The starting design is a 121-residue nanobody modelled against a DUF2442 domain-containing protein from Sphingomonadaceae. Every structure and outcome here is a computer prediction, with no experimental check.

Target sequence: MARTQQTFVNDKDSPIYISVEIRPECFELEPGEKLTLIWNAAEDGDAAQVNFINDRELVVWPEGDLDGMQFLINGEPARDRSWDFKHK

Starting nanobody: EVQLVESGGGVVQPGGSLRLSCAASGFAISSDSMYWYRQAAGIERELIALISILIRLAYVDSVKGRFTISRDNSENTMYLQMNSLRAEDTGLYYCAKRNRDEETRRYEVIWGQGTLVTVSS

Here is the predicted structure of the unmutated complex.
């Protein structure tokens, strides 16, 4: 396992959605926002797979140890911006 | 002994509708994200729809507005309602889940056997 960081940037003019599977988190990024995932990734093969479901939605499948995964938006802790927190 | 069994495929004319079922066993469908894939001849399987563990739905653009994913937790079954079918929708349709192998900490995909949808005039 290696501590890994991956940043996704919304450079579109409308919101995008990034789902982190198989975790429950899904982040809506406004134009210009950056989501950073930090975790202990597997060292063999890809650290994550990413699917563009459509022009506004990504699904990310990180490999490795997802316990203790950290989420930052524009460098600030962002777990409370996930869909599961925003829906009461 | 996780298993997924697709059903409901068939032959339909363009503009028609079908509802596919994915019966799950060995786990509760409500506790995992679930996925629909399709495979046209000569093409790799493509993800077309998902329902997340928190019931968020996502669809590829080619099916958005025409296909609706749902699930019935009491029947442990996921569905794909396919409306306004086109010839391009012809293919094998698979439901899937991803499991984490606790030993390797890698993901593996659990597939059903597939159900064939043919859209032809």
């Amino acid at each position: 396992m290696a501590r890994t960081q991956q940043t996704f940037v919304n450079d579109k003019d409308s919101p995008i959605y990034i789902s982190v599977e198989i975790r429950p988190e899904c982040f809506e990024l406004e134009p210009g926002e950056k989501l950073t995932l930090i975790w202990n990734a597997a060292e063999d093969g890809d650290a994550a797979q990413v699917n563009f479901i459509n022009d506004r939605e990504l699904v990310v499948w990180p490999e490795g140890d997802l316990d203790g995964m950290q989420f930052l938006i524009n460098g600030e802790p962002a777990r409370d911006r996930s869909w599961d927190f925003k829906h009461k | 002994e996780v298993q997924l069994v697709e059903s409901g495929g068939g032959v339909v004319q363009p503009g028609g509708s079908l509802r596919l079922s994915c019966a799950a066993s060995g786990f509760a469908i409500s506790s995992d994200s679930m996925y629909w894939y399709r495979q046209a001849a000569g093409i790799e399987r493509e993800l077309i729809a998902l329902i997340s563990i928190l019931i968020r739905l996502a669809y590829v653009d080619s099916v958005k507005g025409r296909f609706t994913i749902s699930r019935d937790n009491s029947e442990n079954t996921m569905y794909l309602q396919m409306n306004s079918l086109r010839a391009e929708d012809t293919g094998l349709y698979y439901c899937a889940k991803r499991n984490r192998d606790e030993e390797t900490r890698r993901y593996e995909v659990i597939w059903g056997q597939g159900t064939l949808v043919t859209v032809s005039s």

Residues are numbered sequentially along each chain, not by an antibody scheme. In CDR1, binder S33 and Y35 hydrogen-bond to E21 on a target strand. In CDR2, binder I53 and L54 rest on target P24, and binder R56 forms a salt bridge with target E57. Framework residues L47 and V60 cover the target's I53. In CDR3, binder R98 lies against target I22 and W61, and binder Y107 against target I22 and L66.

Each step is made on the reference, the best design so far, and compared with it. The starting design is the first reference.

Q: What comes of S to Y at position 52 in CDR2, with R to N at position 100 in CDR3?

A: Predicted binding is about unchanged, and the reference stays. Both old residues only graze the target. Binder Y52 now hydrogen-bonds to target S19, and binder N100 to the backbone of target G64. Packing on target N51 and L66 is lost elsewhere, which may offset these gains.

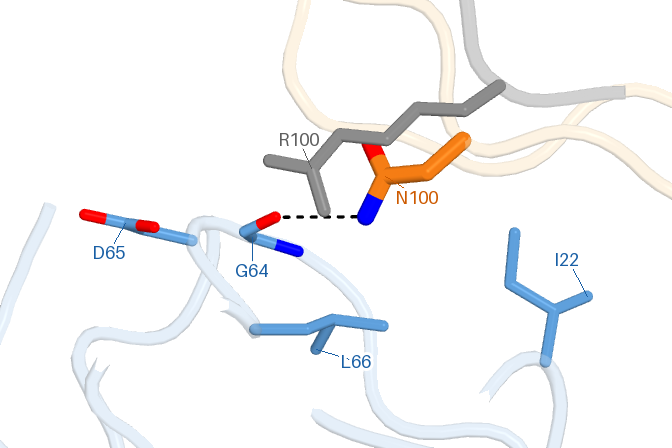
R to N at position 100, with the old side chain gray, the new one orange and target I22, G64, D65 and L66 blue. Throughout, dashed lines are the polar contacts of just the one model drawn; the text goes by what most predictions agree on, which may be fewer bonds.

Q: What about L to K at position 54 and A to S at position 58, both in CDR2?

A: Predicted affinity rises, and both changes enter the reference. The serine adds a hydroxyl that hydrogen-bonds to target E57, which alanine hardly reaches. The lysine keeps leucine's packing on target P24 and D84, and its positive charge may suit that acidic neighbour. Either change could be responsible.

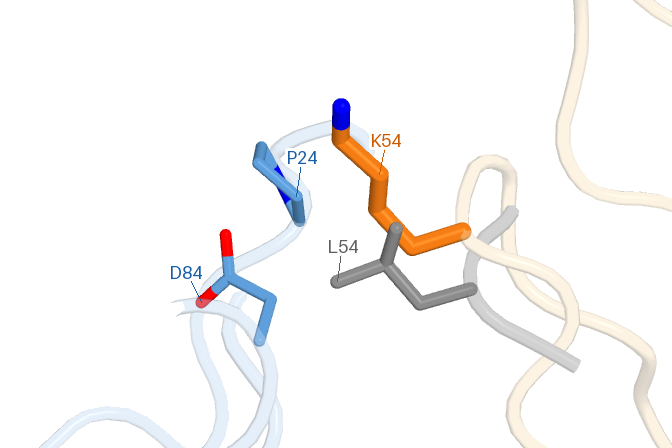
L to K at position 54, beside target P24 and D84.

Q: How does CDR3 take R to H at position 98 and Y to F at position 107?

A: The pair is predicted to impair binding and is dropped. Histidine trades arginine's hydrogen bond to target Q49 for one to W61. Phenylalanine, lacking a hydroxyl, loses the bond to the backbone of target P62, and its packing shifts from I22 toward Q49 and W61.

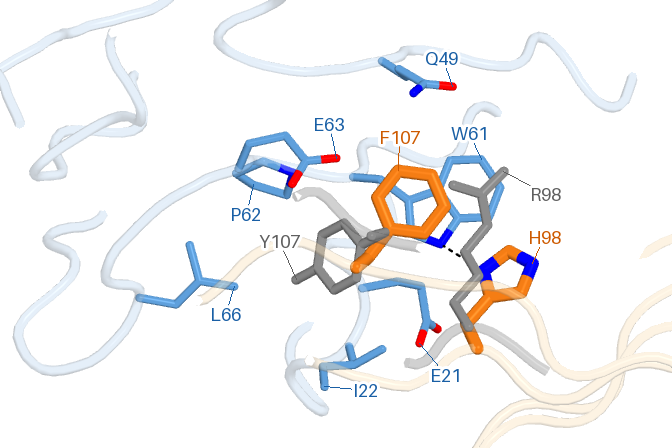
R to H at position 98 and Y to F at position 107, among target I22, Q49, W61 and P62.

Q: And R to L at position 56 in CDR2, alongside R to H at position 98?

A: Predicted binding is reduced, so the reference holds. There, binder R56 hydrogen-bonds to target S19 and lies against C26 and W83. Leucine cannot make that bond, but the variant has no reliable placement, so its contacts are unknown.

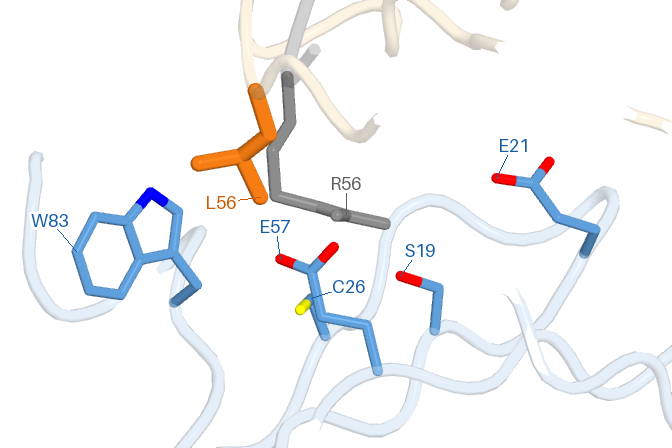
R to L at position 56, near target S19, C26, E57 and W83.

Q: What does R to Q at position 106 in CDR3 do alone?

A: Predicted affinity falls, and arginine stays. Binder R106 forms a salt bridge with target E63 and a hydrogen bond to the backbone of target D44, whereas glutamine makes no lasting contact. These acidic loops appear to favor a long, positive side chain.

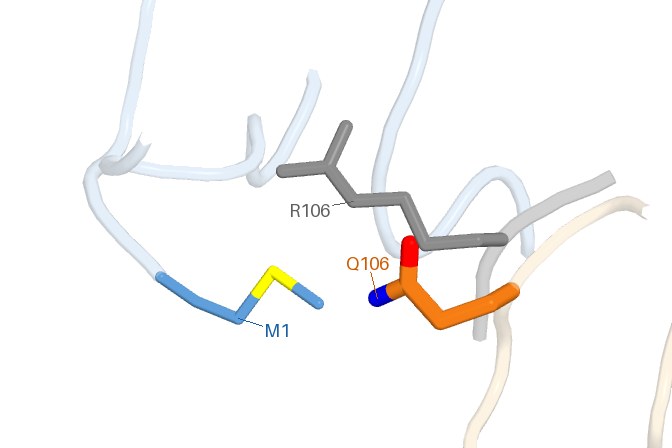
R to Q at position 106, with target M1 drawn and the old binder laid onto the new pose.

Q: What follows from R to Y at both positions 98 and 106?

A: This variant is expected to be a weaker binder and is set aside. Its position on the target is uncertain. Removing two positive charges from a loop facing acidic target residues is a plausible cost.

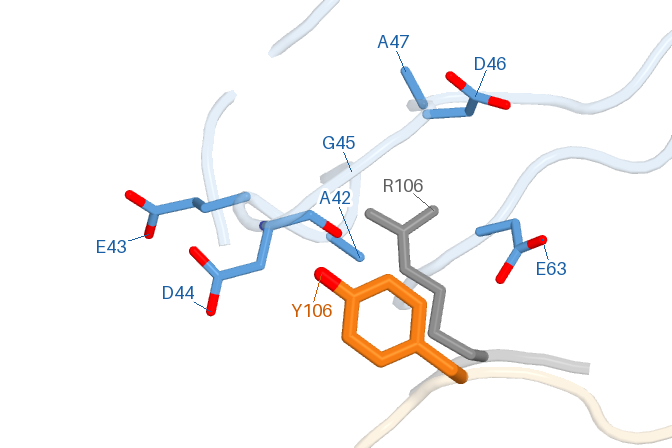
R to Y at position 106, laid onto the earlier design's pose beside target D44, D46 and E63.

Q: How does S to G at position 52 fare?

A: Predicted affinity falls sharply, and the change is discarded. Serine only brushes target E21, and the variant cannot be placed with confidence, so contacts do not explain the loss. Glycine may leave CDR2 too flexible.

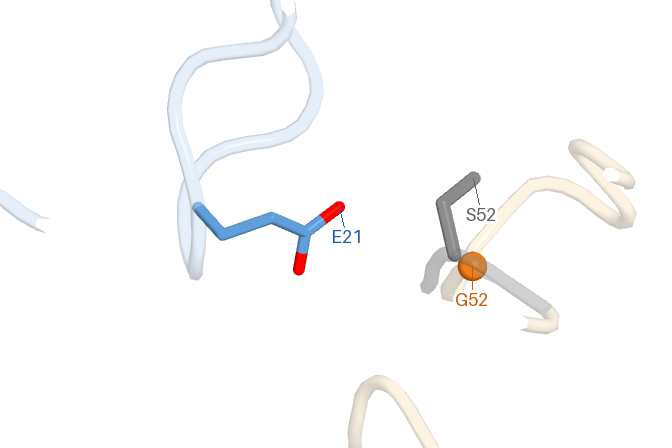
S to G at position 52, laid onto the earlier design's pose near target E21.

Q: What happens with Y to W at position 59 in CDR2?

A: Predicted binding is reduced, so tyrosine remains. Either residue hydrogen-bonds to target N54 through its own backbone. However, binder K54 loses its packing on target P24, suggesting that the larger ring disturbs how CDR2 sits.

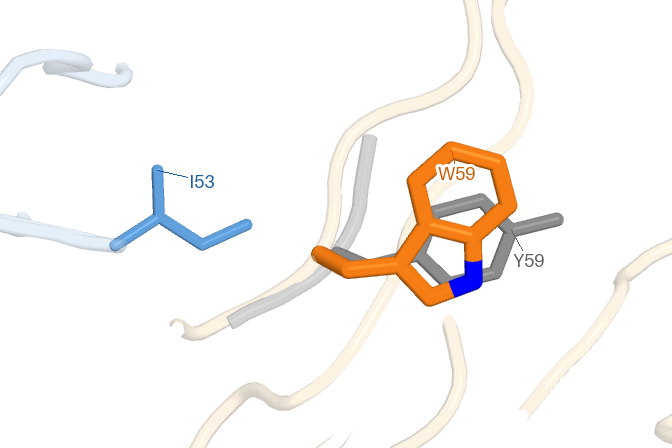
Y to W at position 59, beside target I53.

Q: What if R to G at position 56 accompanies Y to F at position 107?

A: A much weaker binder is expected, and neither change is kept. No dependable pose emerges. Glycine removes the side chain that meets target S19, C26 and W83, and phenylalanine removes the hydroxyl that bonds to target P62, but their effects cannot be separated.

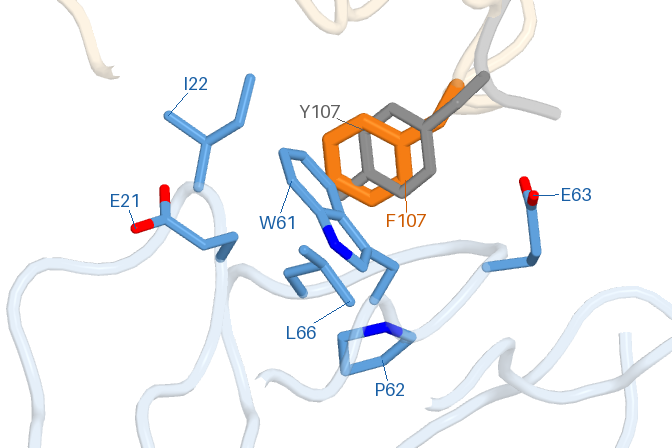
Y to F at position 107, among target I22, W61, P62 and E63.

Q: How about R to Y at position 56 with R to N at position 106?

A: Predicted affinity falls, leaving the reference in place. The new contacts are uncertain. Both arginines lie near acidic target residues, E57 and E63 respectively, which neutral replacements may suit less well.

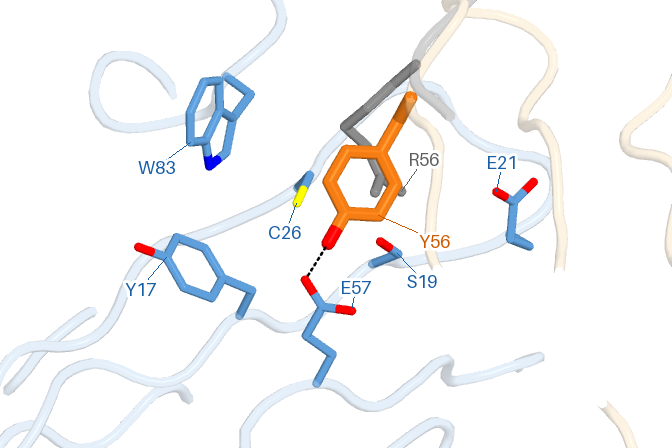
R to Y at position 56, near target S19, C26, E57 and W83.

Q: What is the effect of Y to F at position 59 with R to H at position 106?

A: These changes are predicted to impair binding and are not retained. The pose is unresolved. Histidine, shorter and mostly neutral, is unlikely to reproduce arginine's links to target D44 and E63, though the missing hydroxyl at binder position 59 could also matter.

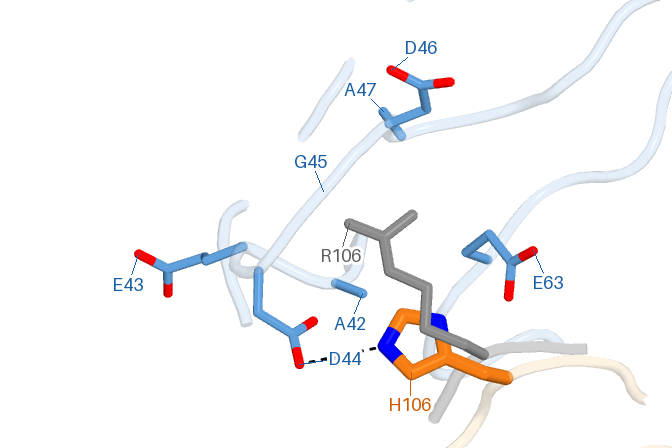
R to H at position 106, beside target D44, D46 and E63.

Q: Where do K to N at position 54 and R to Y at position 98 lead?

A: Predicted binding is essentially unchanged, and the reference stands. Asparagine replaces lysine's packing on target P24 and D84 with a hydrogen bond to the P24 backbone and packing on W83. Tyrosine still rests on target W61 but lacks arginine's bond to Q49. Gains and losses may balance.

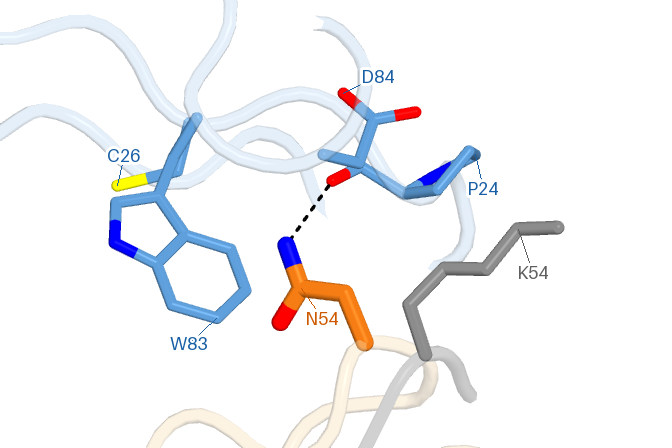
K to N at position 54, with target P24, C26, W83 and D84.

Q: What about Y to D at position 35 in CDR1, with L to I at position 50 in CDR2?

A: Predicted affinity falls, and the pair is dropped. In the reference, binder Y35 hydrogen-bonds to target E21 and W61, while binder L50 makes only glancing contact. The variant has no trustworthy pose, but aspartate removes an aromatic ring and may be repelled by target E21.

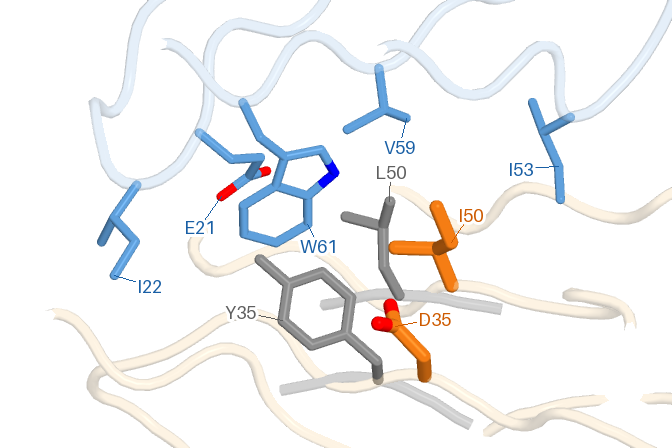
Y to D at position 35 and L to I at position 50, facing target E21, I53, V59 and W61.

Q: What does S to N at position 52 do?

A: It is predicted to improve binding and joins the reference. Like serine, asparagine only skims target E21, now also brushing P24. Elsewhere, binder R98 gains packing on target I22 and a salt bridge with target E63, so the benefit may be indirect.

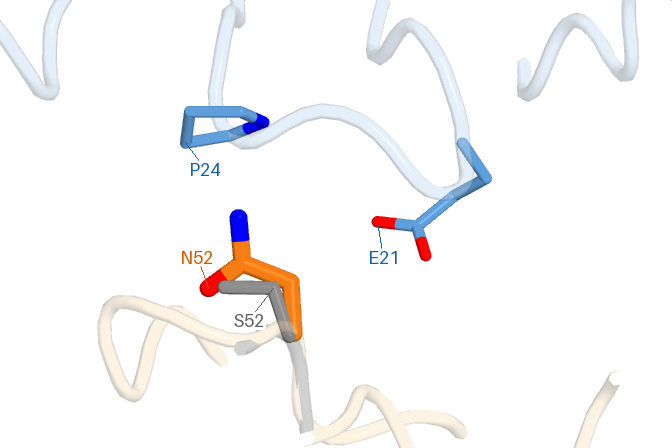
S to N at position 52, near target E21 and P24.

Q: How does R to Y at position 98 fare by itself?

A: Predicted binding is reduced, and arginine is retained. Tyrosine keeps contact with target W61 but loses target I22 and the salt bridge to E63. Binder L50 and K54 also lose packing, hinting at a wider shift in the fit.

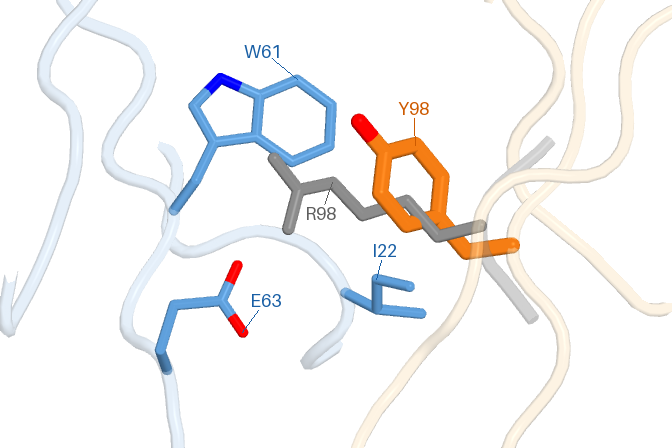
R to Y at position 98, beside target I22, W61 and E63.

Q: What comes of L to I at position 50 with R to Q at position 100?

A: Predicted affinity rises greatly, and both changes are carried forward. Leucine rests on target V59, while isoleucine, branched nearer its backbone, also meets target I53. Glutamine hydrogen-bonds to the backbone of target G64, which arginine scarcely touches. Elsewhere, binder Y35 and R106 gain packing, although binder R98 loses its salt bridge. Neither change is tested alone, so the credit belongs to the pair.

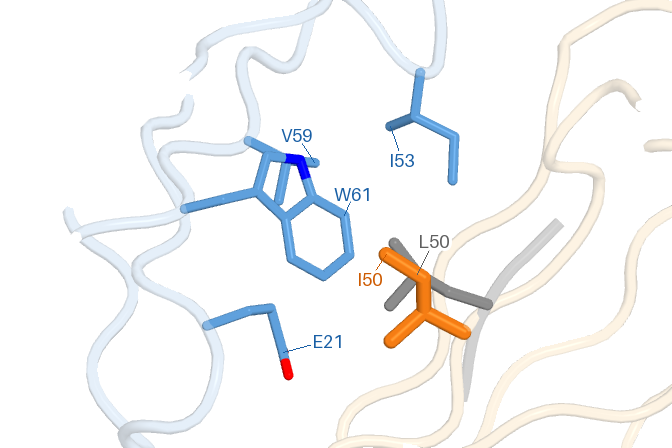
L to I at position 50, facing target E21, I53, V59 and W61.

Q: What does R to H at position 98 do on its own?

A: Predicted binding is greatly reduced, and the reference is kept. Histidine holds on to target W61 but not I22, and binder Y35, L47 and Y107 each lose a packing contact. New contacts, including a salt bridge from binder R106 to target E63, evidently do not compensate.

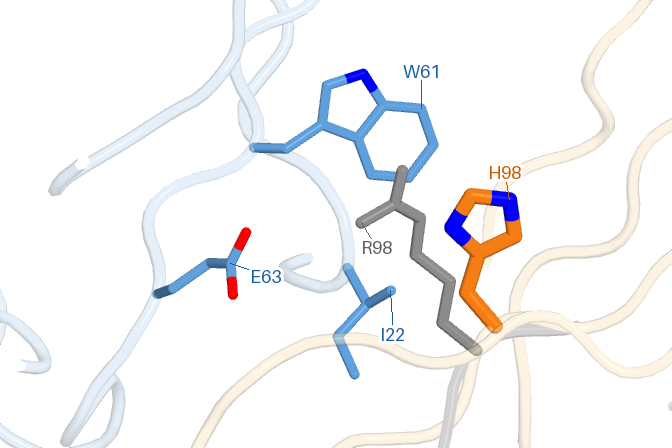
R to H at position 98, beside target I22, W61 and E63.

The best design overall carries L to I at position 50, S to N at position 52, L to K at position 54, A to S at position 58 and R to Q at position 100. It is expected to be a far stronger binder than the start, and its interface is modelled with confidence.

Final nanobody: EVQLVESGGGVVQPGGSLRLSCAASGFAISSDSMYWYRQAAGIERELIAIINIKIRLSYVDSVKGRFTISRDNSENTMYLQMNSLRAEDTGLYYCAKRNQDEETRRYEVIWGQGTLVTVSS

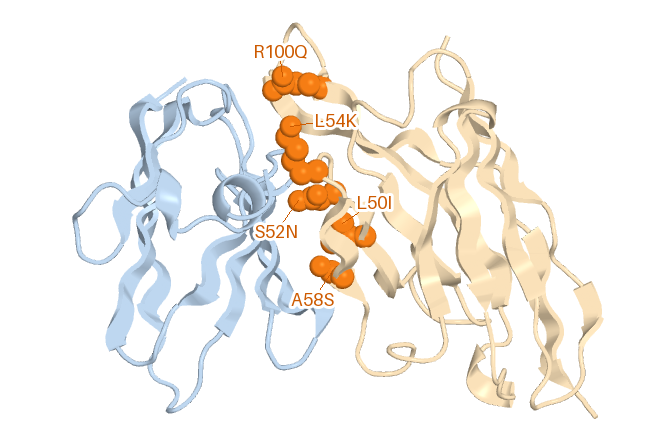
The whole final complex, with the target pale blue, the binder pale orange and side chains that differ from the start as orange spheres.

Against this target, the predictions favor arginine at binder positions 98 and 106. The first spans target I22 and W61, and the second reaches into the acidic loops around target D44 and E63. Binder R56, Y35 and Y107 also look worth keeping, although that evidence comes from paired changes.

Around these, the predictions favor a branched hydrophobic residue at binder position 50, over target I53 and V59, together with glutamine at 100, bonding to the backbone of target G64. They also favor lysine at 54, against target P24 and D84, paired with a small hydroxyl side chain at 58 for target E57. Asparagine suits position 52, where in the final model it bonds to the backbone of target P24.

The predictions argue against glycine at binder position 52, tryptophan at 59, histidine or tyrosine at 98 and neutral replacements at 106, and less directly against glycine at 56 or an acidic residue at 35, facing target E21.